Side-chain swaps in a minibinder against protocatechuate 3,4-dioxygenase

The target is the protocatechuate 3,4-dioxygenase beta subunit from Pseudomonadota.

Target sequence: MKTVAVDLLRRRLLAASALWIGGSVLIPVARALGGVRAPTPANALGPFYPRHPPAEVDADLAVVEGQRGRAAGTPLSVSGRVLDRHGRAIAGARIEVWQANAYGRYHHPGDGNASGPLDPAFQGYALLHSGGNGSFRFASVMPGPYTGRTPHIHYLIDAAGTRLVTQMFFAGEPRNAEDFLYAALPDAGRVAATAIDVAAPAAGGRAVQWDIVLATG

Starting binder: MKIYNVDVTLYDEDDEILATYNVKAIKKPAGKYAYYEGTVRDKKSGELLTILVGVDPKGKVLPFAKVSPVSKQSDLLIWKTDVKISEA

The two are predicted to dock like this:
């Protein structure tokens, strides 16, 4: 019989934690001294990570070539930087993002019909690389909640021999307090996992900034 | 503080048992939802694991458990579980 520890070693989820010696002592001291940012906390991959790459992986999750119009829901712009814990840019980081559509439904075959309707115009996944200043950007729609989960976006980041699996949450979302994957994070972790609202584009919608801080440097 | 026994069986993608634990847990609120949090030592690996199991407002177990080695910031979501919760 396999053990949970053996299975954890086999899963692609373990890479990010190996780089942070973290206990609360290191993180609070770094914040007190200034200049060192709290690392983005790890969080669960979830059951809906795509098993096969979709045909379209570009940075606009709200459009599928050949489908009419844009995906349903509140338009969302996401920007940020991939940084080390000293705020230095990490260029060339490989970033996968995936999320439910506006109805809380993933494009994954395992999500079945129980979670809400599919949206043919919703791509639901993107593969990005951070730029020379660590920047990344994508367009999407606000993900819908589903049972036990507040609106969130999943990320997998590979950079500098480090892997981080995490989830981005949204400020002002009342369901955050009802999601135990959010509620169980320590206070600094909840802050680090929550995107900051910024000025929306002239076309409307919501814009957020979320810096991803890896526990390297 | 009230202590609960959380009997949890974790399964892999092939419905094979990964592990079975009895976890001494405390119940914590998440708004109208709740979760049970405790640590347990995995006898095979020696790893100390933090296990979280969520319940909805009616007490129905949510369809996933979070498993985290205490020594590492590494999280795993196990989506095939069998959970029984009782007062210790």
């Amino acid at each position: 019989m396999k053990t949970v520890a053996v299975d954890l070693l086999r899963r692609r989820l373990l890479a990010a934690s190996a780089l942070w010696i973290g206990g609360s002592v290191l993180i609070p001291v770094a914040r007190a001294l200034g200049g060192v940012r709290a690392p983005t906390p790890a969080n669960a991959l979830g059951p809906f990570y795509p098993r096969h790459p979709p045909a379209e992986v570009d940075a606009d999750l709200a459009v599928v070539e050949g489908q009419r119009g844009r995906a349903a829901g509140t338009p969302l712009s996401v920007s940020g930087r991939v940084l080390d814990r000293h705020g230095r840019a990490i260029a060339g980081a490989r970033i996968e993002v995936w999320q439910a559509n506006a109805y809380g439904r993933y494009h994954h075959p395992g999500d079945g019909n129980a979670s809400g309707p599919l949206d043919p115009a919703f791509q639901g996944y993107a593969l990005l690389h951070s730029g020379g200043n660590g920047s990344f950007r994508f367009a999407s729609v606000m993900p819908g909640p589903y049972t036990g989960r507040t609106p969130h976006i999943h990320y997998l980041i590979d950079a500098a021999g480090t892997r981080l699996v995490t989830q981005m949450f949204f400020a002002g979302e009342p369901r955050n307090a009802e999601d135990f994957l959010y509620a169980a994070l320590p206070d600094a972790g909840r802050v680090a996992a929550t995107a900051i609202d910024v000025a929306a584009p002239a076309a409307g919608g919501r814009a957020v900034q979320w810096d991803i801080v890896l526990a390297t440097g | 503080m009230k202590i609960y026994n959380v009997d949890v069986t974790l399964y892999d993608e092939d419905d094979e048992i990964l592990a079975t634990y009895n976890v001494k847990a405390i119940k914590k609120p998440a708004g109208k939802y709740a979760y049970y949090e405790g640590t347990v030592r995995d006898k095979k690996s020696g790893e100390l694991l933090t296990i979280l199991v969520g319940v909805d407002p009616k007490g129905k177990v949510l369809p996933f458990a979070k498993v985290s080695p205490v020594s590492k910031q590494s999280d795993l979501l196990i989506w095939k579980t069998d959970v029984k919760i009782s007062e210790a």

All structures and binding effects described here are computed predictions, not measurements.

The first variant makes two swaps in the binder, Tyr35→Ile and Phe64→Met. Tyr35 lies against the target's Phe180 and Ala184, and Phe64 against its Arg149, Phe180 and Leu181. Predicted binding is essentially unchanged, so the starting design remains the running best. Ile35 keeps both partners, while Met64 keeps only Phe180. As the pose shifts, binder Gly31 loses its backbone hydrogen bond, but binder Tyr33 gains contacts that may compensate.

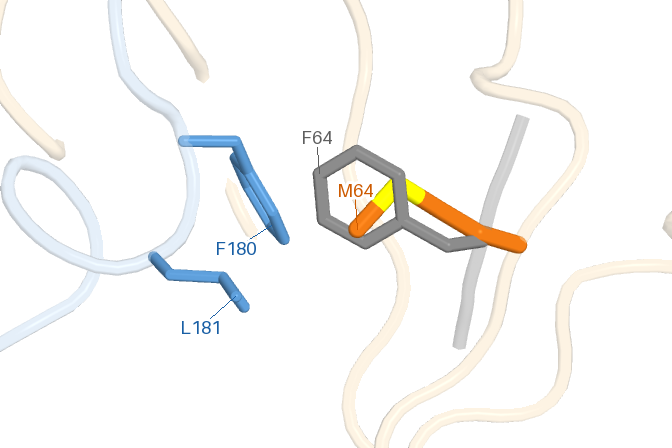
Phe64→Met near target Phe180 and Leu181, with the old binder overlaid on the new pose, the old side chain gray, the new orange and the target blue. Throughout, dashed lines are the polar contacts of just the one model drawn; the discussion ignores those that don't recur across predictions.

Next come Gly54→Leu, at a strand position grazing target Phe180, and Lys72→Asn, in a loop touching target Ser17. The variant ranks far lower. No reliable pose emerges, so contacts cannot explain the loss.

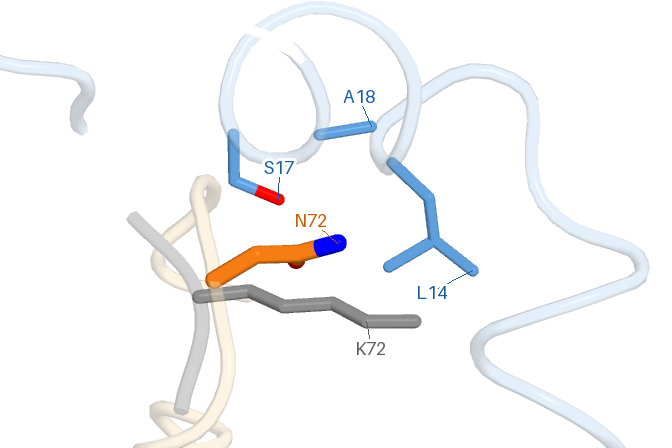
Lys72→Asn placed on the earlier pose, near target Leu14, Ser17 and Ala18.

Ala30→Arg, Asp42→Gln and Leu76→Met alter residues that meet the target's Glu178, Val4 (faintly) and Leu13, respectively. Predicted binding is greatly reduced, and the binder cannot be placed with confidence. Arginine may be too large for position 30, though any of the swaps could be responsible.

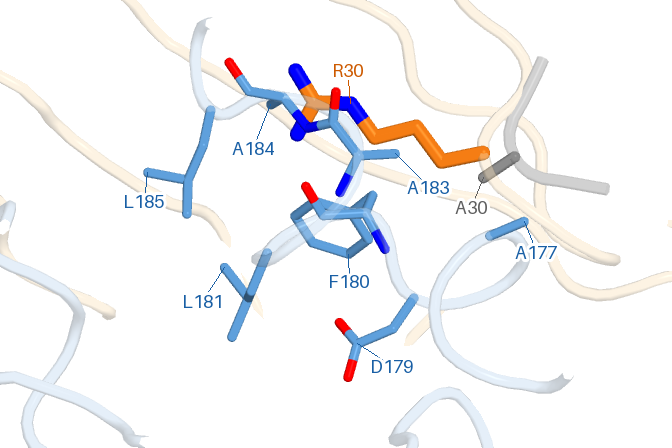
Ala30→Arg placed on the earlier pose, near target Ala177, Phe180 and Ala183.

Gly31→Ala comes with Leu52→Tyr and Leu77→Phe. Gly31 shares a backbone hydrogen bond with target Ala177, Leu52 touches target Phe180, and Leu77 rests on target Gly46. This combination ranks much lower, without a dependable pose. Every swap adds bulk, so crowding is a plausible cause.

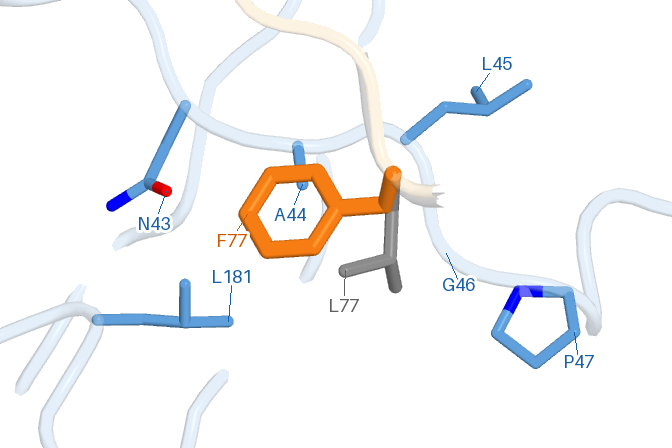
Leu77→Phe placed on the earlier pose, beside target Asn43 to Pro47 and Leu181.

Pro69→Phe, in a strand, and Ile78→Met, in a loop, replace residues with no steady target contact. Predicted binding is improved, and the variant becomes the running best. In a shifted pose, Phe69 meets the target's Leu9, Arg10 and Leu13, and Met78 its Leu13 and Ala16. Binder Leu18 joins them on this stretch, so the pair probably helps by burying more nonpolar surface.

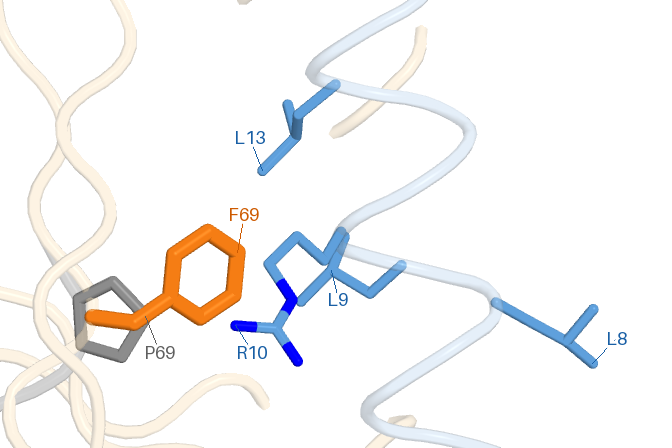
Pro69→Phe with target Leu8, Leu9, Arg10 and Leu13.

On that background, Ala30→Ser changes the contact with target Glu178, and Ser45→Met a loop residue touching target Val6 and Leu9. The result ranks far lower. Its pose is too uncertain to show which swap is at fault.

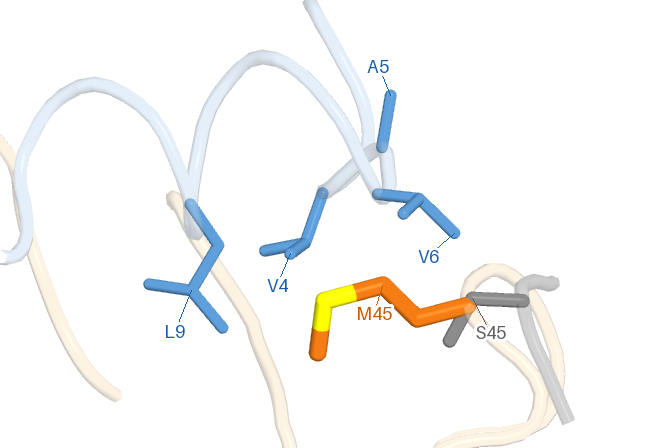
Ser45→Met with target Val4, Ala5, Val6 and Leu9.

Ala30→Gly removes the methyl group beside target Glu178, while Leu76→Tyr enlarges a residue lying on target Leu13 and Leu14. Predicted binding is sharply reduced, with no trustworthy placement. Glycine might loosen the strand, or tyrosine might fit poorly against the leucines.

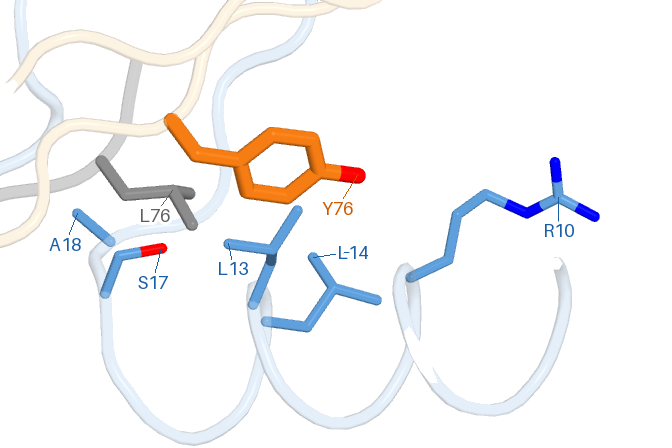
Leu76→Tyr with target Arg10, Leu13, Leu14 and Ser17.

Two loop swaps follow, Ile17→Met and Leu77→Ala. Ile17 only brushes target Arg12, whereas Leu77 now contacts target Ala44, Gly46 and Leu181. The variant ranks far higher and takes over as the running best. Met17 has no steady partner, and Ala77 just grazes target Leu45. The pose shifts, however: binder Glu13 reaches target Arg51, binder Lys32 meets target Glu178, and binder Tyr33 hydrogen-bonds to the backbone of target Gly148, while binder Leu18 loses its recent contacts. Trimming Leu77 may let the binder settle better, although neither swap is tested alone.

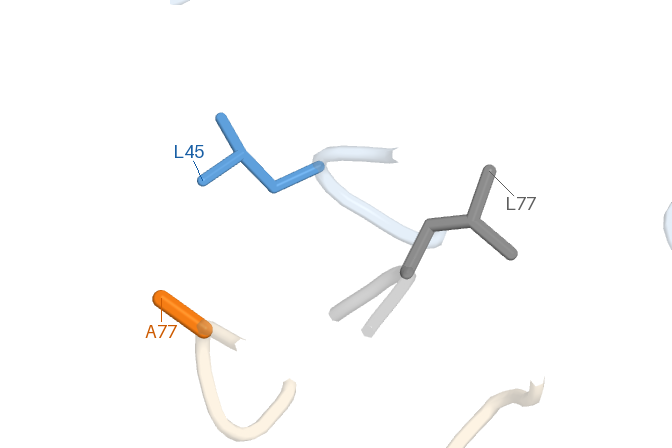
Leu77→Ala beside target Leu45, with the old binder overlaid on the new pose.

Leu52→Val and Lys66→Val shorten two strand residues. Leu52 covers target Phe180 and Ala184; Lys66 touches target Asn43 and Leu181 and hydrogen-bonds to the backbone of target Ala42. Predicted binding is reduced. Val52 keeps its partners, and Val66 finds target Ala44, Phe180 and Leu181, but its side chain cannot hydrogen-bond. Binder Gln73 also loses its bond to target Thr40, suggesting that the new packing does not repay the lost polar contacts.

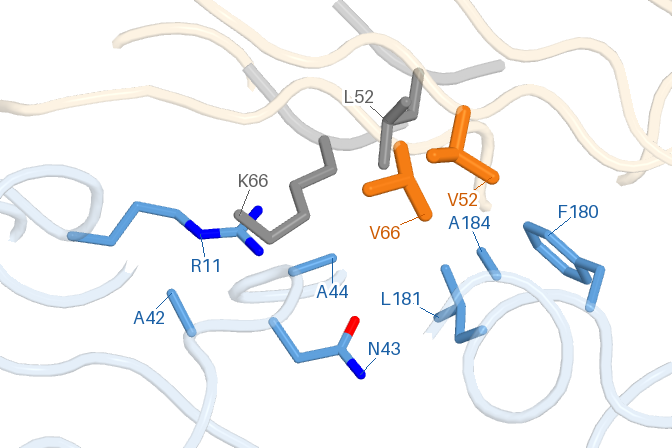
Lys66→Val and Leu52→Val with target Ala42 to Ala44, Phe180, Leu181 and Ala184.

Ala30→Ser returns, now with Tyr33→Gln. Both original residues lean on target Glu178, and Tyr33 also bonds to target Gly148. This pair ranks lower. Ser30 and Gln33 each hydrogen-bond to the backbone of Glu178, but the bond to Gly148 is gone. The tyrosine's reach between two target segments may be worth more than extra bonds to one.

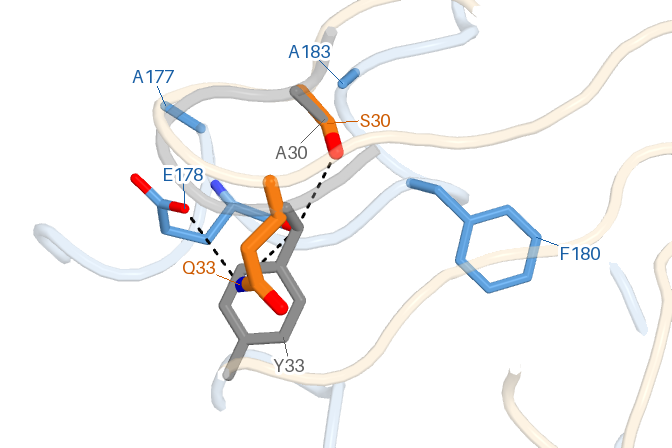
Ala30→Ser and Tyr33→Gln near target Glu178 and Phe180, with the old binder overlaid on the new pose.

Another variant combines Ala30→Arg, beside target Glu178, with Tyr35→Val, over target Phe180 and Ala184. Predicted binding is much reduced, and no pose is convincing. Since isoleucine was tolerated at position 35 in an earlier background, arginine is the likelier cause, though the smaller valine may contribute.

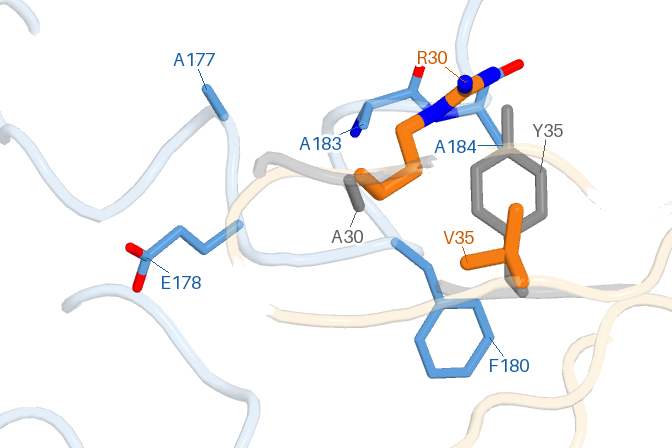
Ala30→Arg and Tyr35→Val placed on the earlier pose, near target Glu178, Phe180 and Ala184.

Gln73→Lys is paired with Trp79→Tyr. From its loop, Gln73 hydrogen-bonds to the target backbone at Thr40, Val213 and Ala215 and touches target Leu164 and Leu214. Trp79 lies on target Leu45 and Tyr49. The variant ranks far lower. It adopts a different pose, with Lys73 lacking steady contact and Tyr79 over at target Asp7, Leu8 and Arg11. Lysine probably cannot reproduce the bonding of an amide, which both donates and accepts.

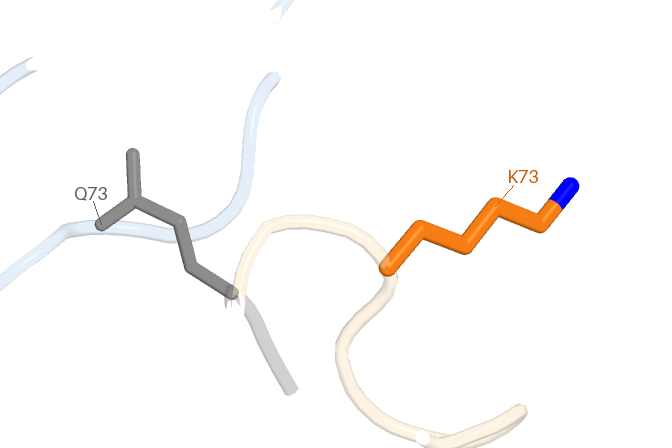
Gln73→Lys with the old binder overlaid on the new pose and no target residue near enough to draw.

Ala30→Asp, Tyr33→Phe and Asp75→Glu come together. Ala30 and Tyr33 touch target Glu178, Tyr33 bonds to target Gly148, and Asp75 sits on target Ala42 and Asn43 while bonding to the backbone of Ala44. Predicted binding is strongly reduced. Asp30 hardly touches the target, Phe33 lies on target Glu178, Phe180 and Ala183 without the Gly148 bond, and Glu75 forms a salt bridge with target Arg12. Binder Gly31 loses its bond too. An acid beside Glu178 and the missing hydroxyl could both encourage this shift.

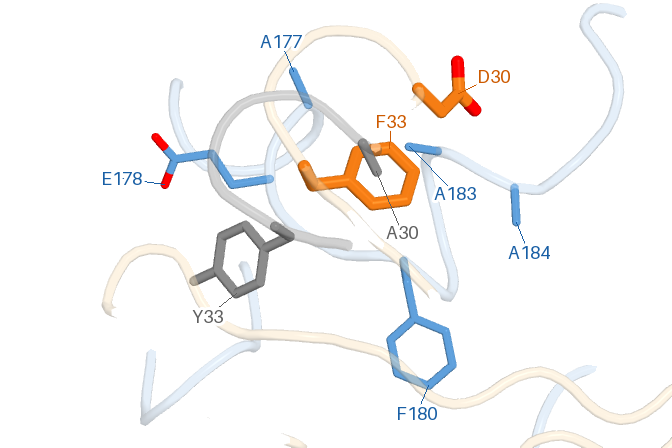
Tyr33→Phe and Ala30→Asp near target Glu178, Phe180 and Ala183, with the old binder overlaid on the new pose.

With Glu13→Arg and Ala30→Tyr, the residues replaced contact target Arg51 and Glu178, respectively. The design ranks much lower. Arg13 bonds to the backbone of Arg51, and Tyr30 spreads across target Glu178 to Phe180 and Ala183, bonding to the backbone of Phe180. Yet binder Gly31 and Lys32 lose their hold on target Ala177 and Glu178, so the large ring may prop that loop away.

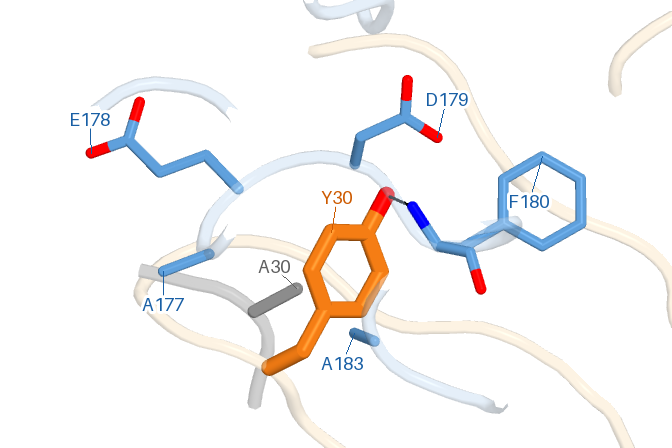
Ala30→Tyr with target Ala177 to Phe180 and Ala183.

Glu13→Asp shortens the side chain touching target Arg51, while Gly54→Leu and Leu62→Tyr alter a faint and a firmer contact with target Phe180. Predicted binding is greatly reduced. Leu54 does reach Phe180, but Asp13 and Tyr62 only skim the target, and binder Phe64 and Lys66 lose contacts as the pose shifts. Both variants carrying Leu54 fare badly, suggesting that glycine leaves room for the target's ring.

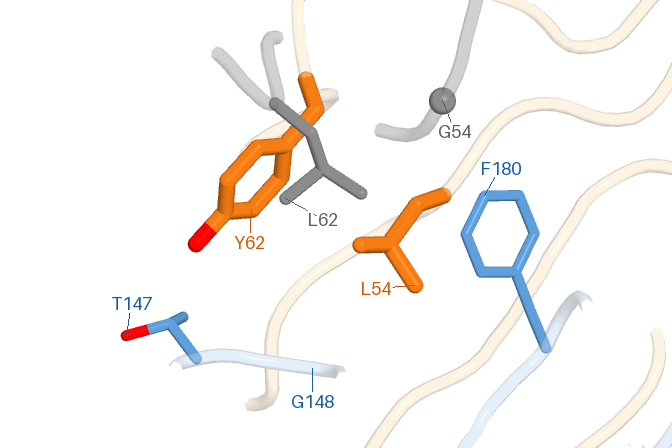
Leu62→Tyr and Gly54→Leu with target Thr147, Gly148 and Phe180.

Tyr35→Phe, Val53→Lys and Leu62→Asn all concern target Phe180, which Tyr35 and Leu62 press against and Val53 scarcely reaches. The variant ranks far lower and has no reliable pose. Adding charge and polarity around a hydrophobic contact is a possible reason.

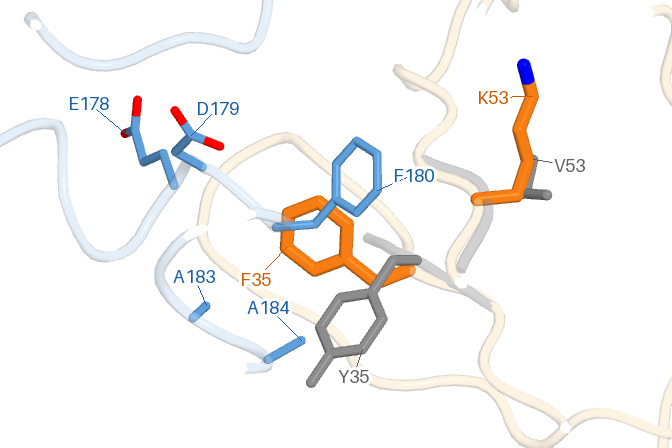
Tyr35→Phe and Val53→Lys placed on the earlier pose, near target Phe180, Ala183 and Ala184.

Lys66→Ala and Gln73→Ala replace side chains that bond to the target backbone, the former at Ala42 and the latter at Thr40, Val213 and Ala215. Predicted binding is sharply reduced. The binder takes a different pose in which both alanines make only glancing contact, supporting the idea that these bonds help position it.

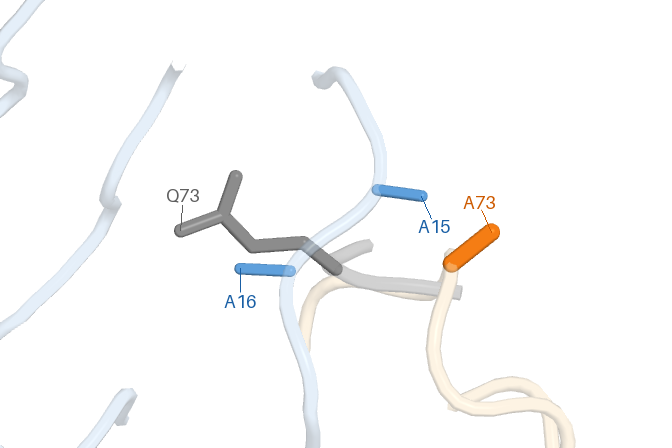
Gln73→Ala near target Ala15 and Ala16, with the old binder overlaid on the new pose.

Asp75→Val, Met78→Val and Trp79→Phe change a loop and the following strand. Asp75 contacts target Ala42 to Ala44, Met78 brushes target Gly46, and Trp79 covers target Leu45 and Tyr49. The variant ranks higher and becomes the running best. Val75 gives up the hydrogen bond to Ala44 but adds target Val165, Val78 still only brushes Gly46, and Phe79 adds target Pro47. A better nonpolar fit is the likely gain, though the swaps' shares cannot be separated.

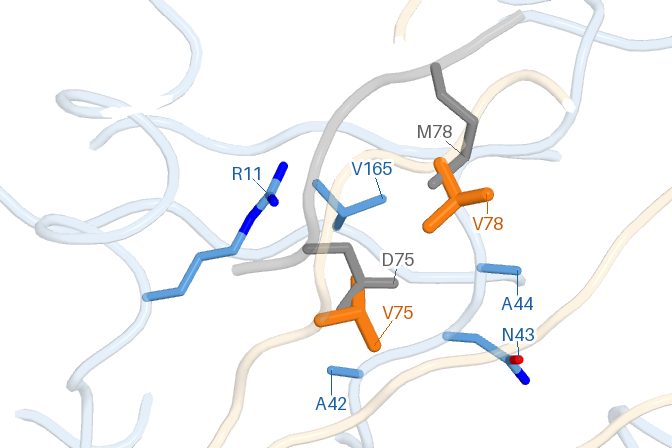
Asp75→Val and Met78→Val with target Arg11, Ala42 to Ala44 and Val165.

This design is the best overall and ranks far higher than the start. It carries Ile17→Met, Pro69→Phe, Asp75→Val, Leu77→Ala, Ile78→Val (by way of methionine) and Trp79→Phe. Its interface is confidently predicted and includes a salt bridge from binder Asp14 to target Arg51.

Final binder: MKIYNVDVTLYDEDDEMLATYNVKAIKKPAGKYAYYEGTVRDKKSGELLTILVGVDPKGKVLPFAKVSFVSKQSVLAVFKTDVKISEA

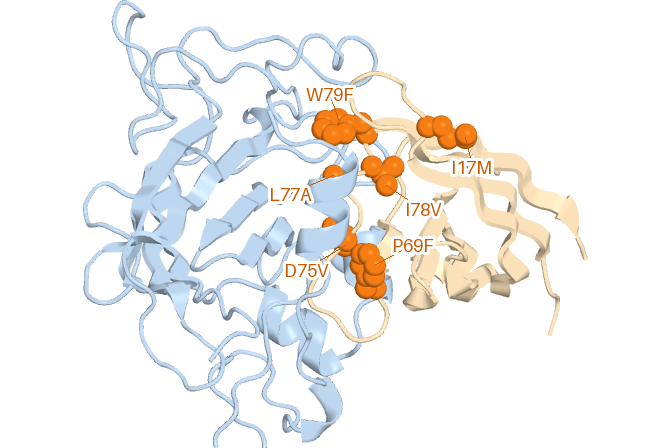
The final complex, with the target pale blue, the binder pale orange and side chains that differ from the start as orange spheres.

Because every variant combines swaps, preferences at single positions remain inferences. The predictions favor a hydrophobic cradle for the target's Phe180, Leu181 and Ala184, built from binder Tyr35, Leu52, Leu62 and Phe64, with Gly54 leaving space and some latitude at 35 and 64. Alongside, they favor alanine at binder position 30, the backbone bond from Gly31 to target Ala177, and a tyrosine at 33 spanning target Gly148 and Glu178. Binder Lys66 and Gln73 supply long polar side chains that bond to the target backbone. Along the target loop from Ala42 to Tyr49, the preferred binder has valine at 75, a small residue at 77 and phenylalanine at 79. The changes to avoid are replacing the binder's Ala30, adding bulk at 54 or 77, making the cradle more polar, and trading away its hydrogen bonds from 31, 33, 66 and 73, even for additional contacts.